# Design review: an antibody Fv against a Lachnospiraceae rhodanese-like domain-containing protein

Target (residues unprefixed): MRFETISANELDFYINNNNYLIVDLREEEDYVKSHITGAIYMDYDLIESNSIELPSNKIIILYCDRGGLSLMAAKKMSVMGYRTISVVGGFNSYHGKNLT

Starting Fv (heavy chain H:, light chain L:, each numbered sequentially): VH: DVQLQESGPSLVKPSQTLSLTCSVTGDSVTRGLWSWIRKFPGNRLEYMGYVRSGGETYYNPSLKSRISITRDTSKNQYYLDLNSVTTEDTATYYCANSGKGYWGQGTLVTVSA VL: DIVLTQSPATLSVTPGNSVSLSCRASQSIDDFLHWYQQKSHESPRLLIKYASTRVSGIPSRFSGSGSGTDFTLSINSVETEDFGMYFCQQLDDEPFTFGGGTKLEIK

Co-folded model of the target and the binder:
Amino acid sequence: MRFETISANELDFYINNNNYLIVDLREEEDYVKSHITGAIYMDYDLIESNSIELPSNKIIILYCDRGGLSLMAAKKMSVMGYRTISVVGGFNSYHGKNLT
Amino acid sequence: DVQLQESGPSLVKPSQTLSLTCSVTGDSVTRGLWSWIRKFPGNRLEYMGYVRSGGETYYNPSLKSRISITRDTSKNQYYLDLNSVTTEDTATYYCANSGKGYWGQGTLVTVSA
Amino acid sequence: DIVLTQSPATLSVTPGNSVSLSCRASQSIDDFLHWYQQKSHESPRLLIKYASTRVSGIPSRFSGSGSGTDFTLSINSVETEDFGMYFCQQLDDEPFTFGGGTKLEIK
Repeated sequence: MRFETISANELDFYINNNNYLIVDLREEEDYVKSHITGAIYMDYDLIESNSIELPSNKIIILYCDRGGLSLMAAKKMSVMGYRTISVVGGFNSYHGKNLT
Repeated sequence: DVQLQESGPSLVKPSQTLSLTCSVTGDSVTRGLWSWIRKFPGNRLEYMGYVRSGGETYYNPSLKSRISITRDTSKNQYYLDLNSVTTEDTATYYCANSGKGYWGQGTLVTVSA
Repeated sequence: DIVLTQSPATLSVTPGNSVSLSCRASQSIDDFLHWYQQKSHESPRLLIKYASTRVSGIPSRFSGSGSGTDFTLSINSVETEDFGMYFCQQLDDEPFTFGGGTKLEIK
């Protein structure tokens, strides 16, 4: 499988791990209000335009609101050569305390 | 501009290992999806496998573990080894970046006694 | 393996006319389909990525459409340099298989 999925319950295992980069694909205003600790914002349209400049030495964990957009993103980014993980259920299913 | 160039022998004897090099300029083999693809007589294309970011590989099961794809990031090259070749492995071999759709010019390899 | 069936195998056309080439997948591949042109003695050239996105530098007479299982490459007003082989490739699941090709030739 060229990409993977995890549940939102598993996200806390990846926070503060330098081998992973967490990417928030929601709207920028939602990201600014609250996001997973350590996540960076990325506009989904960068994937469609093939304009992504993310570290190639990290595994990219992607989330959106509910997981649909991030699944498509993980699949497309894997074709670009990234190792990717999509969060099933997205931000809406995250109930942990690692929020900024 | 990205350029890919295949190099290696054009003639290989049955049972030997076919070894090819892809030299890449204009992009880094440390990122992207770096593939080997071959075209048989009769215009049939076969996807052989890739190496991608982090060094992870994929090999087409049709090649029955005969295939190995490796890379040397200091030389910006990646490689194909195909073991135990037969005349059925005669094809034009291409290296390609499958995500961006860039291909090398291809190199014909003939497997013959 | 996902099988891509291209039709017709050969398409004869007079320059100036328009054509459509078909690629059908054995299962849904969403929009994960690329179209390539390969002229004699050349490497494949990417025309369309993700079913409908024309690659920079490709003439506007080339367009792609479709999603799921049925895909079409359209060439509006074929020019003499367009003759050659056309391949579709799916990138939904490994191995990233190719169609058998359509030969576009002068009528």

All structures and outcomes here were computed, and none was confirmed by experiment.

## Round 1

L:F32W and L:D93K were made together. L:F32 had rested on target M72, K75, K76 and V79, while L:D93 only grazed R2. According to the structural model, the pair greatly decreased binding, so the starting design remained the reference. No reliable pose emerged. Tryptophan may have crowded the target helix, but the charge reversal could also have been responsible.

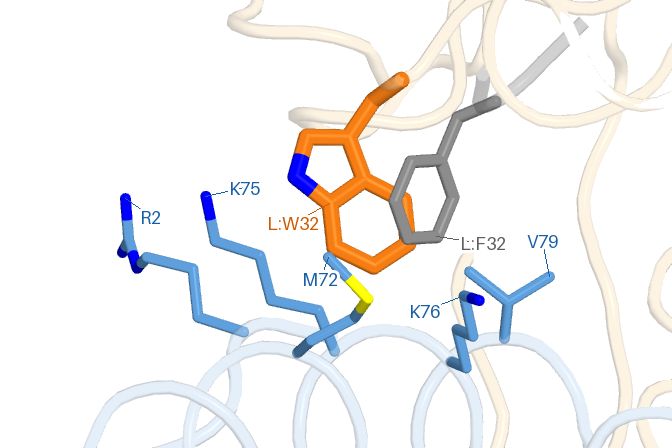
L:F32W near target R2, M72, K75, K76 and V79, with the old side chain gray, the new one orange and target residues blue. In every panel, a dashed line is a polar contact in that particular model; the discussion ignores those that don't recur across predictions.

## Round 2

L:T53R replaced a CDR-L2 threonine that had no stable target contact. For this variant, predicted affinity improved, and it became the reference. The arginine formed salt bridges with target D45 and E48, while L:Y50 settled against E48 and L:K49 hydrogen-bonded to N50. A long, positive side chain apparently reached an acidic patch that threonine could not.

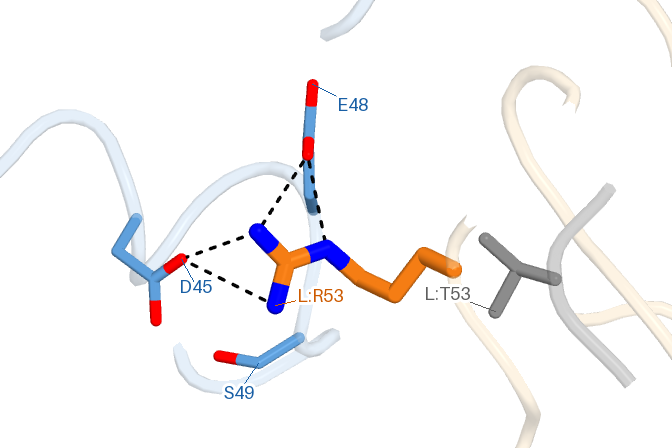
L:T53R with target D45, E48 and S49.

## Round 3

H:S53Q was paired with L:D31K. H:S53 had hydrogen-bonded to the target G81 backbone, and L:D31 had bridged to K76 while lying near the like-charged E48. The predicted call was worse, and neither edit was kept. Glutamine added hydrogen bonds to the backbone of target S56, K58 and R83, but lysine found no partner. Losing the K76 salt bridge may have outweighed those gains.

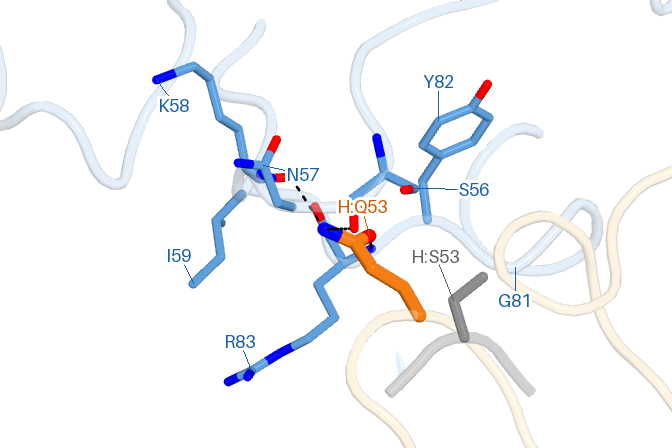
H:S53Q with target S56, K58, G81, Y82 and R83.

## Round 4

H:G99S added a side chain in CDR-H3, where glycine had skimmed target N50 and V79. The thing to know is that it left the modelled interaction about the same, so the reference stood. Serine packed against V79 and M80, while L:K49 lost its hydrogen bond to N50. There seemed to be room for a small residue.

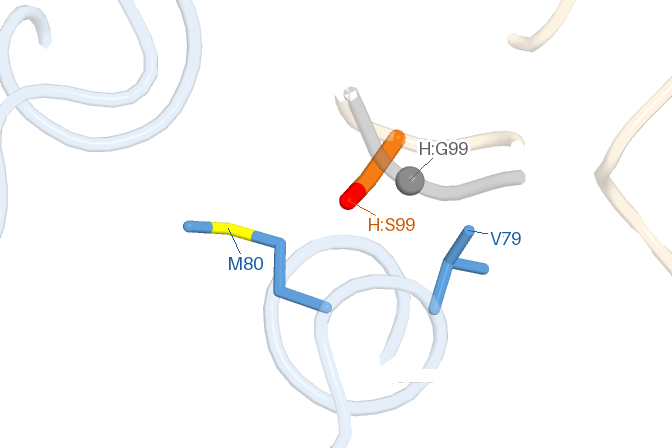
H:G99S with target V79 and M80.

## Round 5

L:Y50K replaced the CDR-L2 tyrosine lying against target E48 and K76. Predicted affinity worsened sharply, and the edit was dropped. The complex could not be placed confidently. Lysine probably sacrificed the ring's packing and brought a positive charge close to K76.

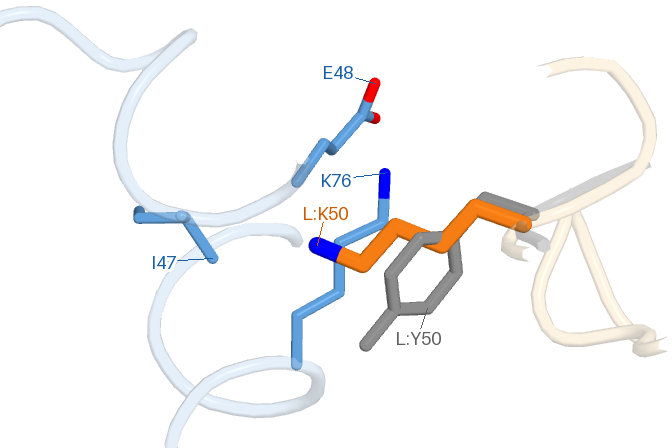
L:Y50K laid onto the reference pose, with target I47, E48 and K76.

## Round 6

H:Y50H changed a CDR-H2 tyrosine that only brushed target R2. According to the model, it decreased binding, so tyrosine stayed. Histidine made no lasting contact, H:R52 moved its hydrogen bond from the backbone of target Y82 to that of S78, and L:K49 lost N50. The tyrosine may have helped position its neighbors.

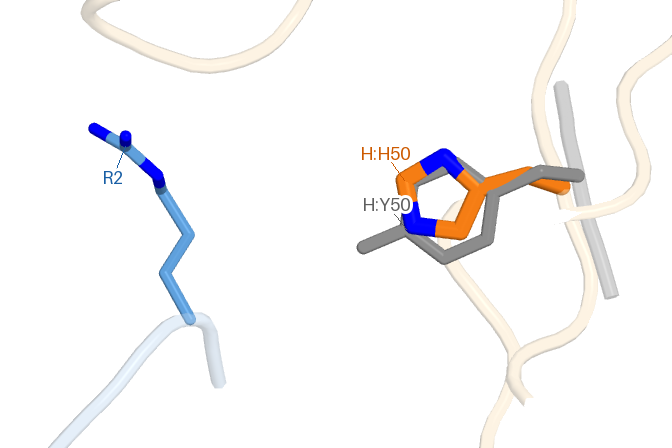
H:Y50H with target R2.

## Round 7

H:G32W came with L:D92E. H:G32 had lightly touched target M80 and G81, while L:D92 bridged to K75 and hydrogen-bonded through its backbone to R2. For this variant, predicted affinity declined, and both edits were discarded. Glutamate preserved both interactions and tryptophan gained packing against M80 and Y82, so the contacts did not explain the decline.

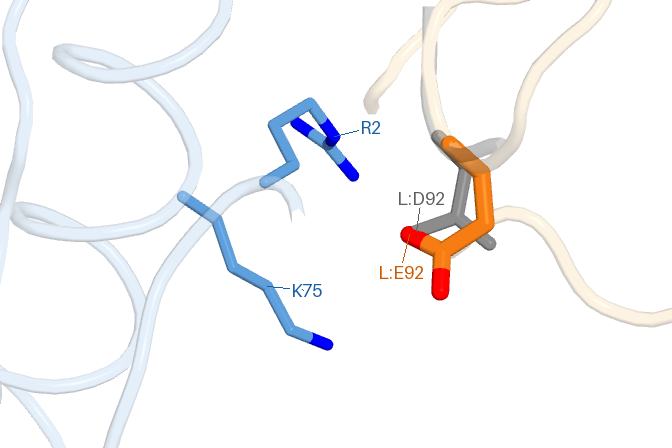
L:D92E with target R2 and K75.

## Round 8

H:S53R replaced the serine bonded to the target G81 backbone. The model's call was no real difference, leaving the reference unchanged. Arginine bonded to the S56 backbone instead and lay against S56 and N57, but approached R83. Repulsion from that target arginine may have offset the new contacts.

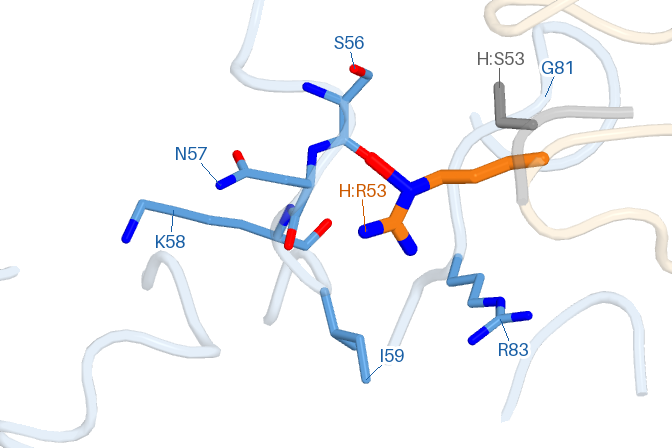
H:S53R with target S56, N57, G81 and R83.

## Round 9

H:G32I and L:Y50F altered the glycine beside target M80 and G81 and the tyrosine on E48 and K76. The main point is that the pair weakened the predicted interaction and was set aside. Phenylalanine kept the ring's contacts and isoleucine added none, while H:L33 lost its packing against V79 and H:R52 against G81. Either a disturbed CDR-H1 or the missing hydroxyl could have mattered.

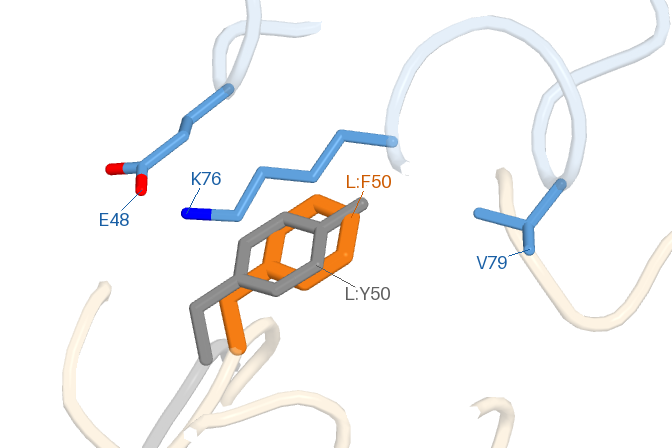
L:Y50F with target E48, K76 and V79.

## Round 10

L:D30V and L:E94Y removed two acids, the first resting on target M72 and the second salt-bridged to R2. Computed affinity worsened, and the reference stood. Valine scarcely reached M72, and tyrosine lay against R2 without pairing its charge. The lost salt bridge was a plausible cause, though it was not isolated.

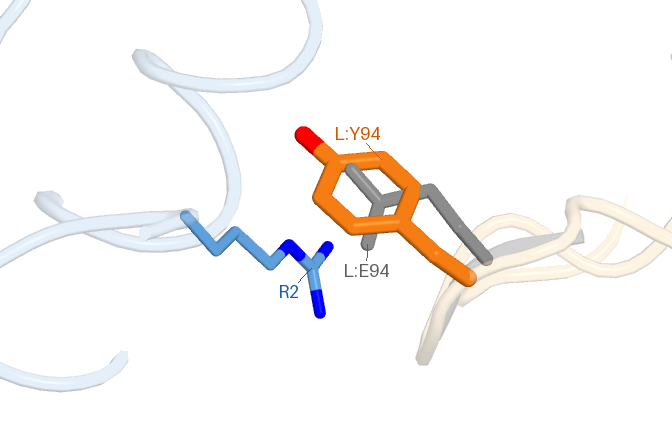
L:E94Y with target R2.

## Round 11

L:D92L replaced the CDR-L3 aspartate that contacted target K75 and R2. According to the model, binding was essentially unaffected, and the edit was not adopted. The K75 salt bridge vanished, but the hydrogen bond from the binder's backbone to R2 survived, suggesting that this charge was dispensable.

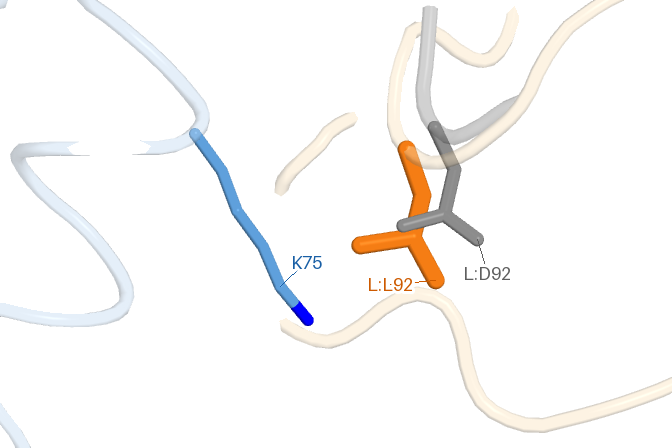
L:D92L with target K75.

## Round 12

H:S53M and H:S98I made two serines hydrophobic. The first had bonded to the target G81 backbone, and the second had no consistent contact. For this variant, predicted affinity improved, making it the reference. Methionine lay across target S56, G81 and Y82, and isoleucine reached V79. Burying more nonpolar surface probably helped, though neither edit could be credited alone.

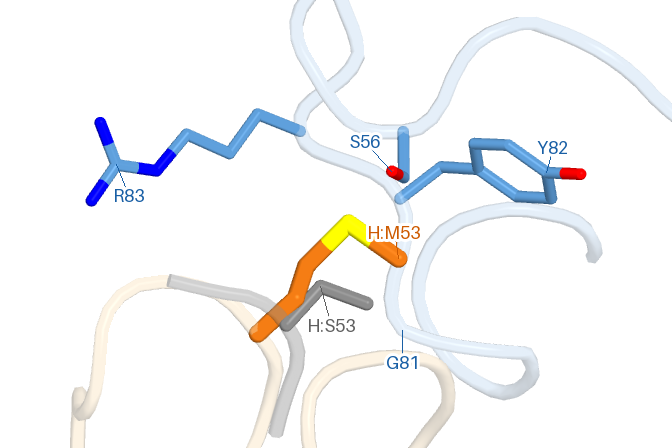
H:S53M with target S56, G81, Y82 and R83.

## Round 13

H:E56G accompanied the framework edit L:K49N. H:E56 had grazed target M1, and L:K49 had hydrogen-bonded to N50 and the E48 backbone. The predicted call was little difference, and neither was retained. Glycine made no stable contact, asparagine kept only the E48 bond, and L:R53 lost its salt bridge to E48. The lost contacts apparently mattered little here.

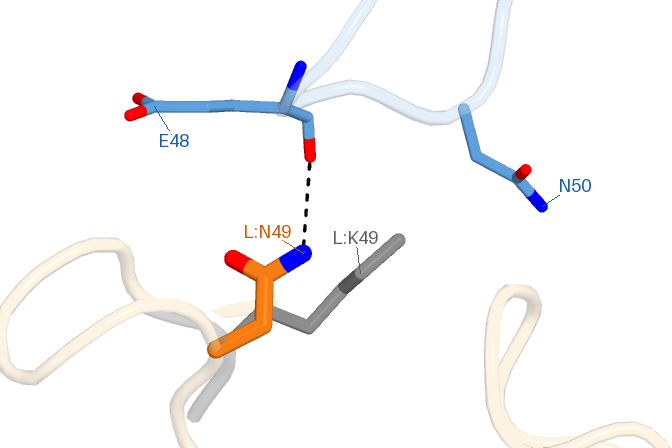
L:K49N with target E48 and N50.

## Round 14

H:G32D and L:Y50K put charges in place of the glycine near target M80 and G81 and the tyrosine on E48 and K76. The thing to know is that they severely weakened the modelled interaction and were dropped. No dependable pose remained. L:Y50K had done the same alone, so it probably sufficed, leaving the effect of H:G32D unknown.

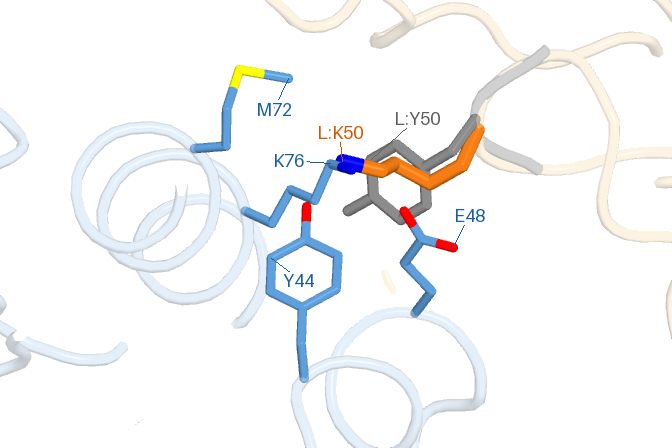
L:Y50K laid onto the reference pose, with target Y44, E48, M72 and K76.

## Round 15

H:G99H was logged with L:D31E. The H:G99 backbone had hydrogen-bonded to target N50, and L:D31 had bridged to K76. Predicted affinity worsened greatly, and the reference held. Without a trustworthy pose, the cause was uncertain: histidine may have been too bulky beside V79 and M80, or the longer acid may have been repelled by E48.

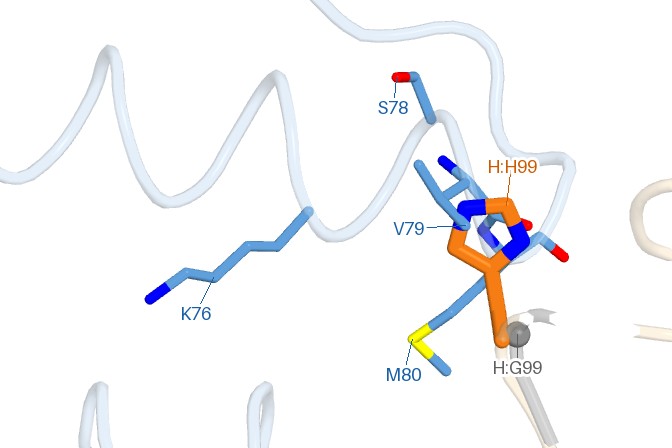
H:G99H laid onto the reference pose, with target K76, S78, V79 and M80.

## Round 16

L:Y50Q exchanged the ring on target E48 and K76 for a neutral amide. According to the model, it decreased binding, and tyrosine was retained. Glutamine hardly reached either residue, and L:R53 lost its salt bridge to D45. Since no charge was added, the loss suggested that the ring's broad surface mattered in itself.

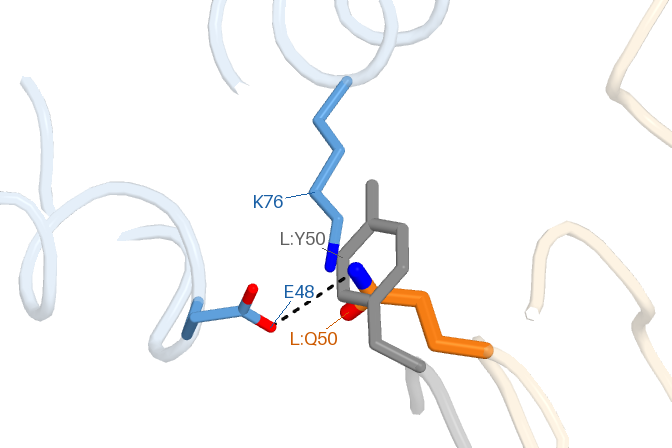
L:Y50Q with target E48 and K76.

## Round 17

L:D93N and L:E94S neutralized two CDR-L3 acids, the first skimming target R2 and the second salt-bridged to it. For this variant, predicted affinity declined, and neither edit was kept. Both new residues only brushed R2. As in round 10, losing that charge pair was the likely cost.

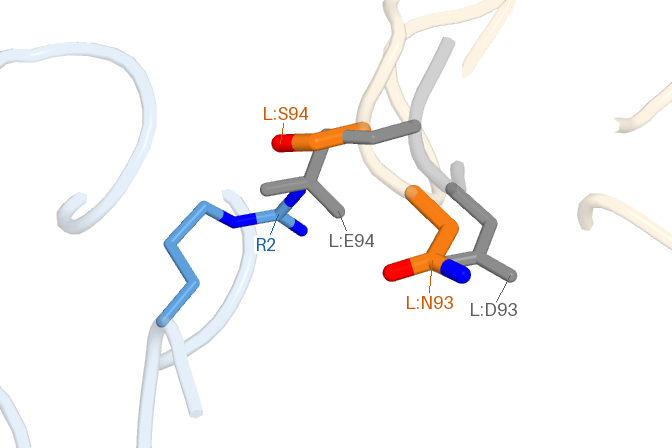
L:E94S and L:D93N with target R2.

## Round 18

H:G99A was combined with L:F32L. The glycine backbone had bonded to target N50, and the phenylalanine had covered M72, K75 and K76. The predicted call was better, and the pair entered the reference. Alanine packed against V79 and M80, leucine retained K75 and K76, and L:F96 gained V79, although L:L32 and L:D30 no longer packed against M72. A closer fit around V79 may explain the gain, but the two edits were not separated.

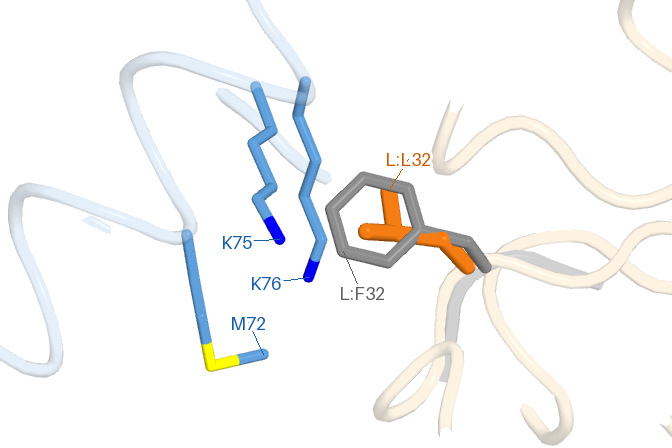
L:F32L with target M72, K75 and K76.

## The final design and what the target wants

The best design came from round 18 and carried L:T53R, H:S53M, H:S98I, H:G99A and L:F32L. It was predicted to bind far better than the start, with a confidently modelled interface.

Final sequence: VH: DVQLQESGPSLVKPSQTLSLTCSVTGDSVTRGLWSWIRKFPGNRLEYMGYVRMGGETYYNPSLKSRISITRDTSKNQYYLDLNSVTTEDTATYYCANIAKGYWGQGTLVTVSA VL: DIVLTQSPATLSVTPGNSVSLSCRASQSIDDLLHWYQQKSHESPRLLIKYASRRVSGIPSRFSGSGSGTDFTLSINSVETEDFGMYFCQQLDDEPFTFGGGTKLEIK

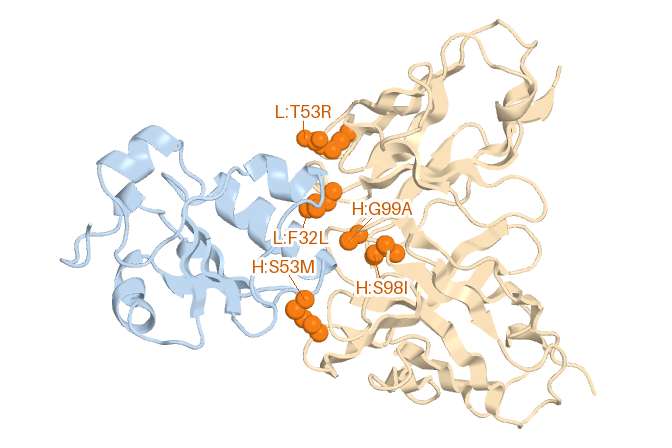
The whole final complex, with the target pale blue, the binder pale orange and side chains that differ from the start as orange spheres.

The predictions favored nonpolar packing around target V79 to Y82, supplied by H:M53, H:I98 and a small H:A99 alongside H:L33, L:L91 and L:F96. Along the target's K75 and K76 they favored leucine at L:32, and against E48 and K76 an aromatic ring at L:50, with tyrosine the safest choice.

Around that packing, they favored complementary charges: arginine at L:53 for target D45 and E48, the only edit to help on its own, and probably aspartate at L:31 for K76 and glutamate at L:94 near R2, although the latter made only a packing contact in the final model. The acid at L:92 appeared optional.

The predictions argued most clearly against lysine or glutamine at L:50 and histidine at H:50. Larger residues at L:32, histidine at H:99 and replacements for H:G32 also fared poorly, but were tried only in pairs. Extra contacts alone did not guarantee better predicted binding.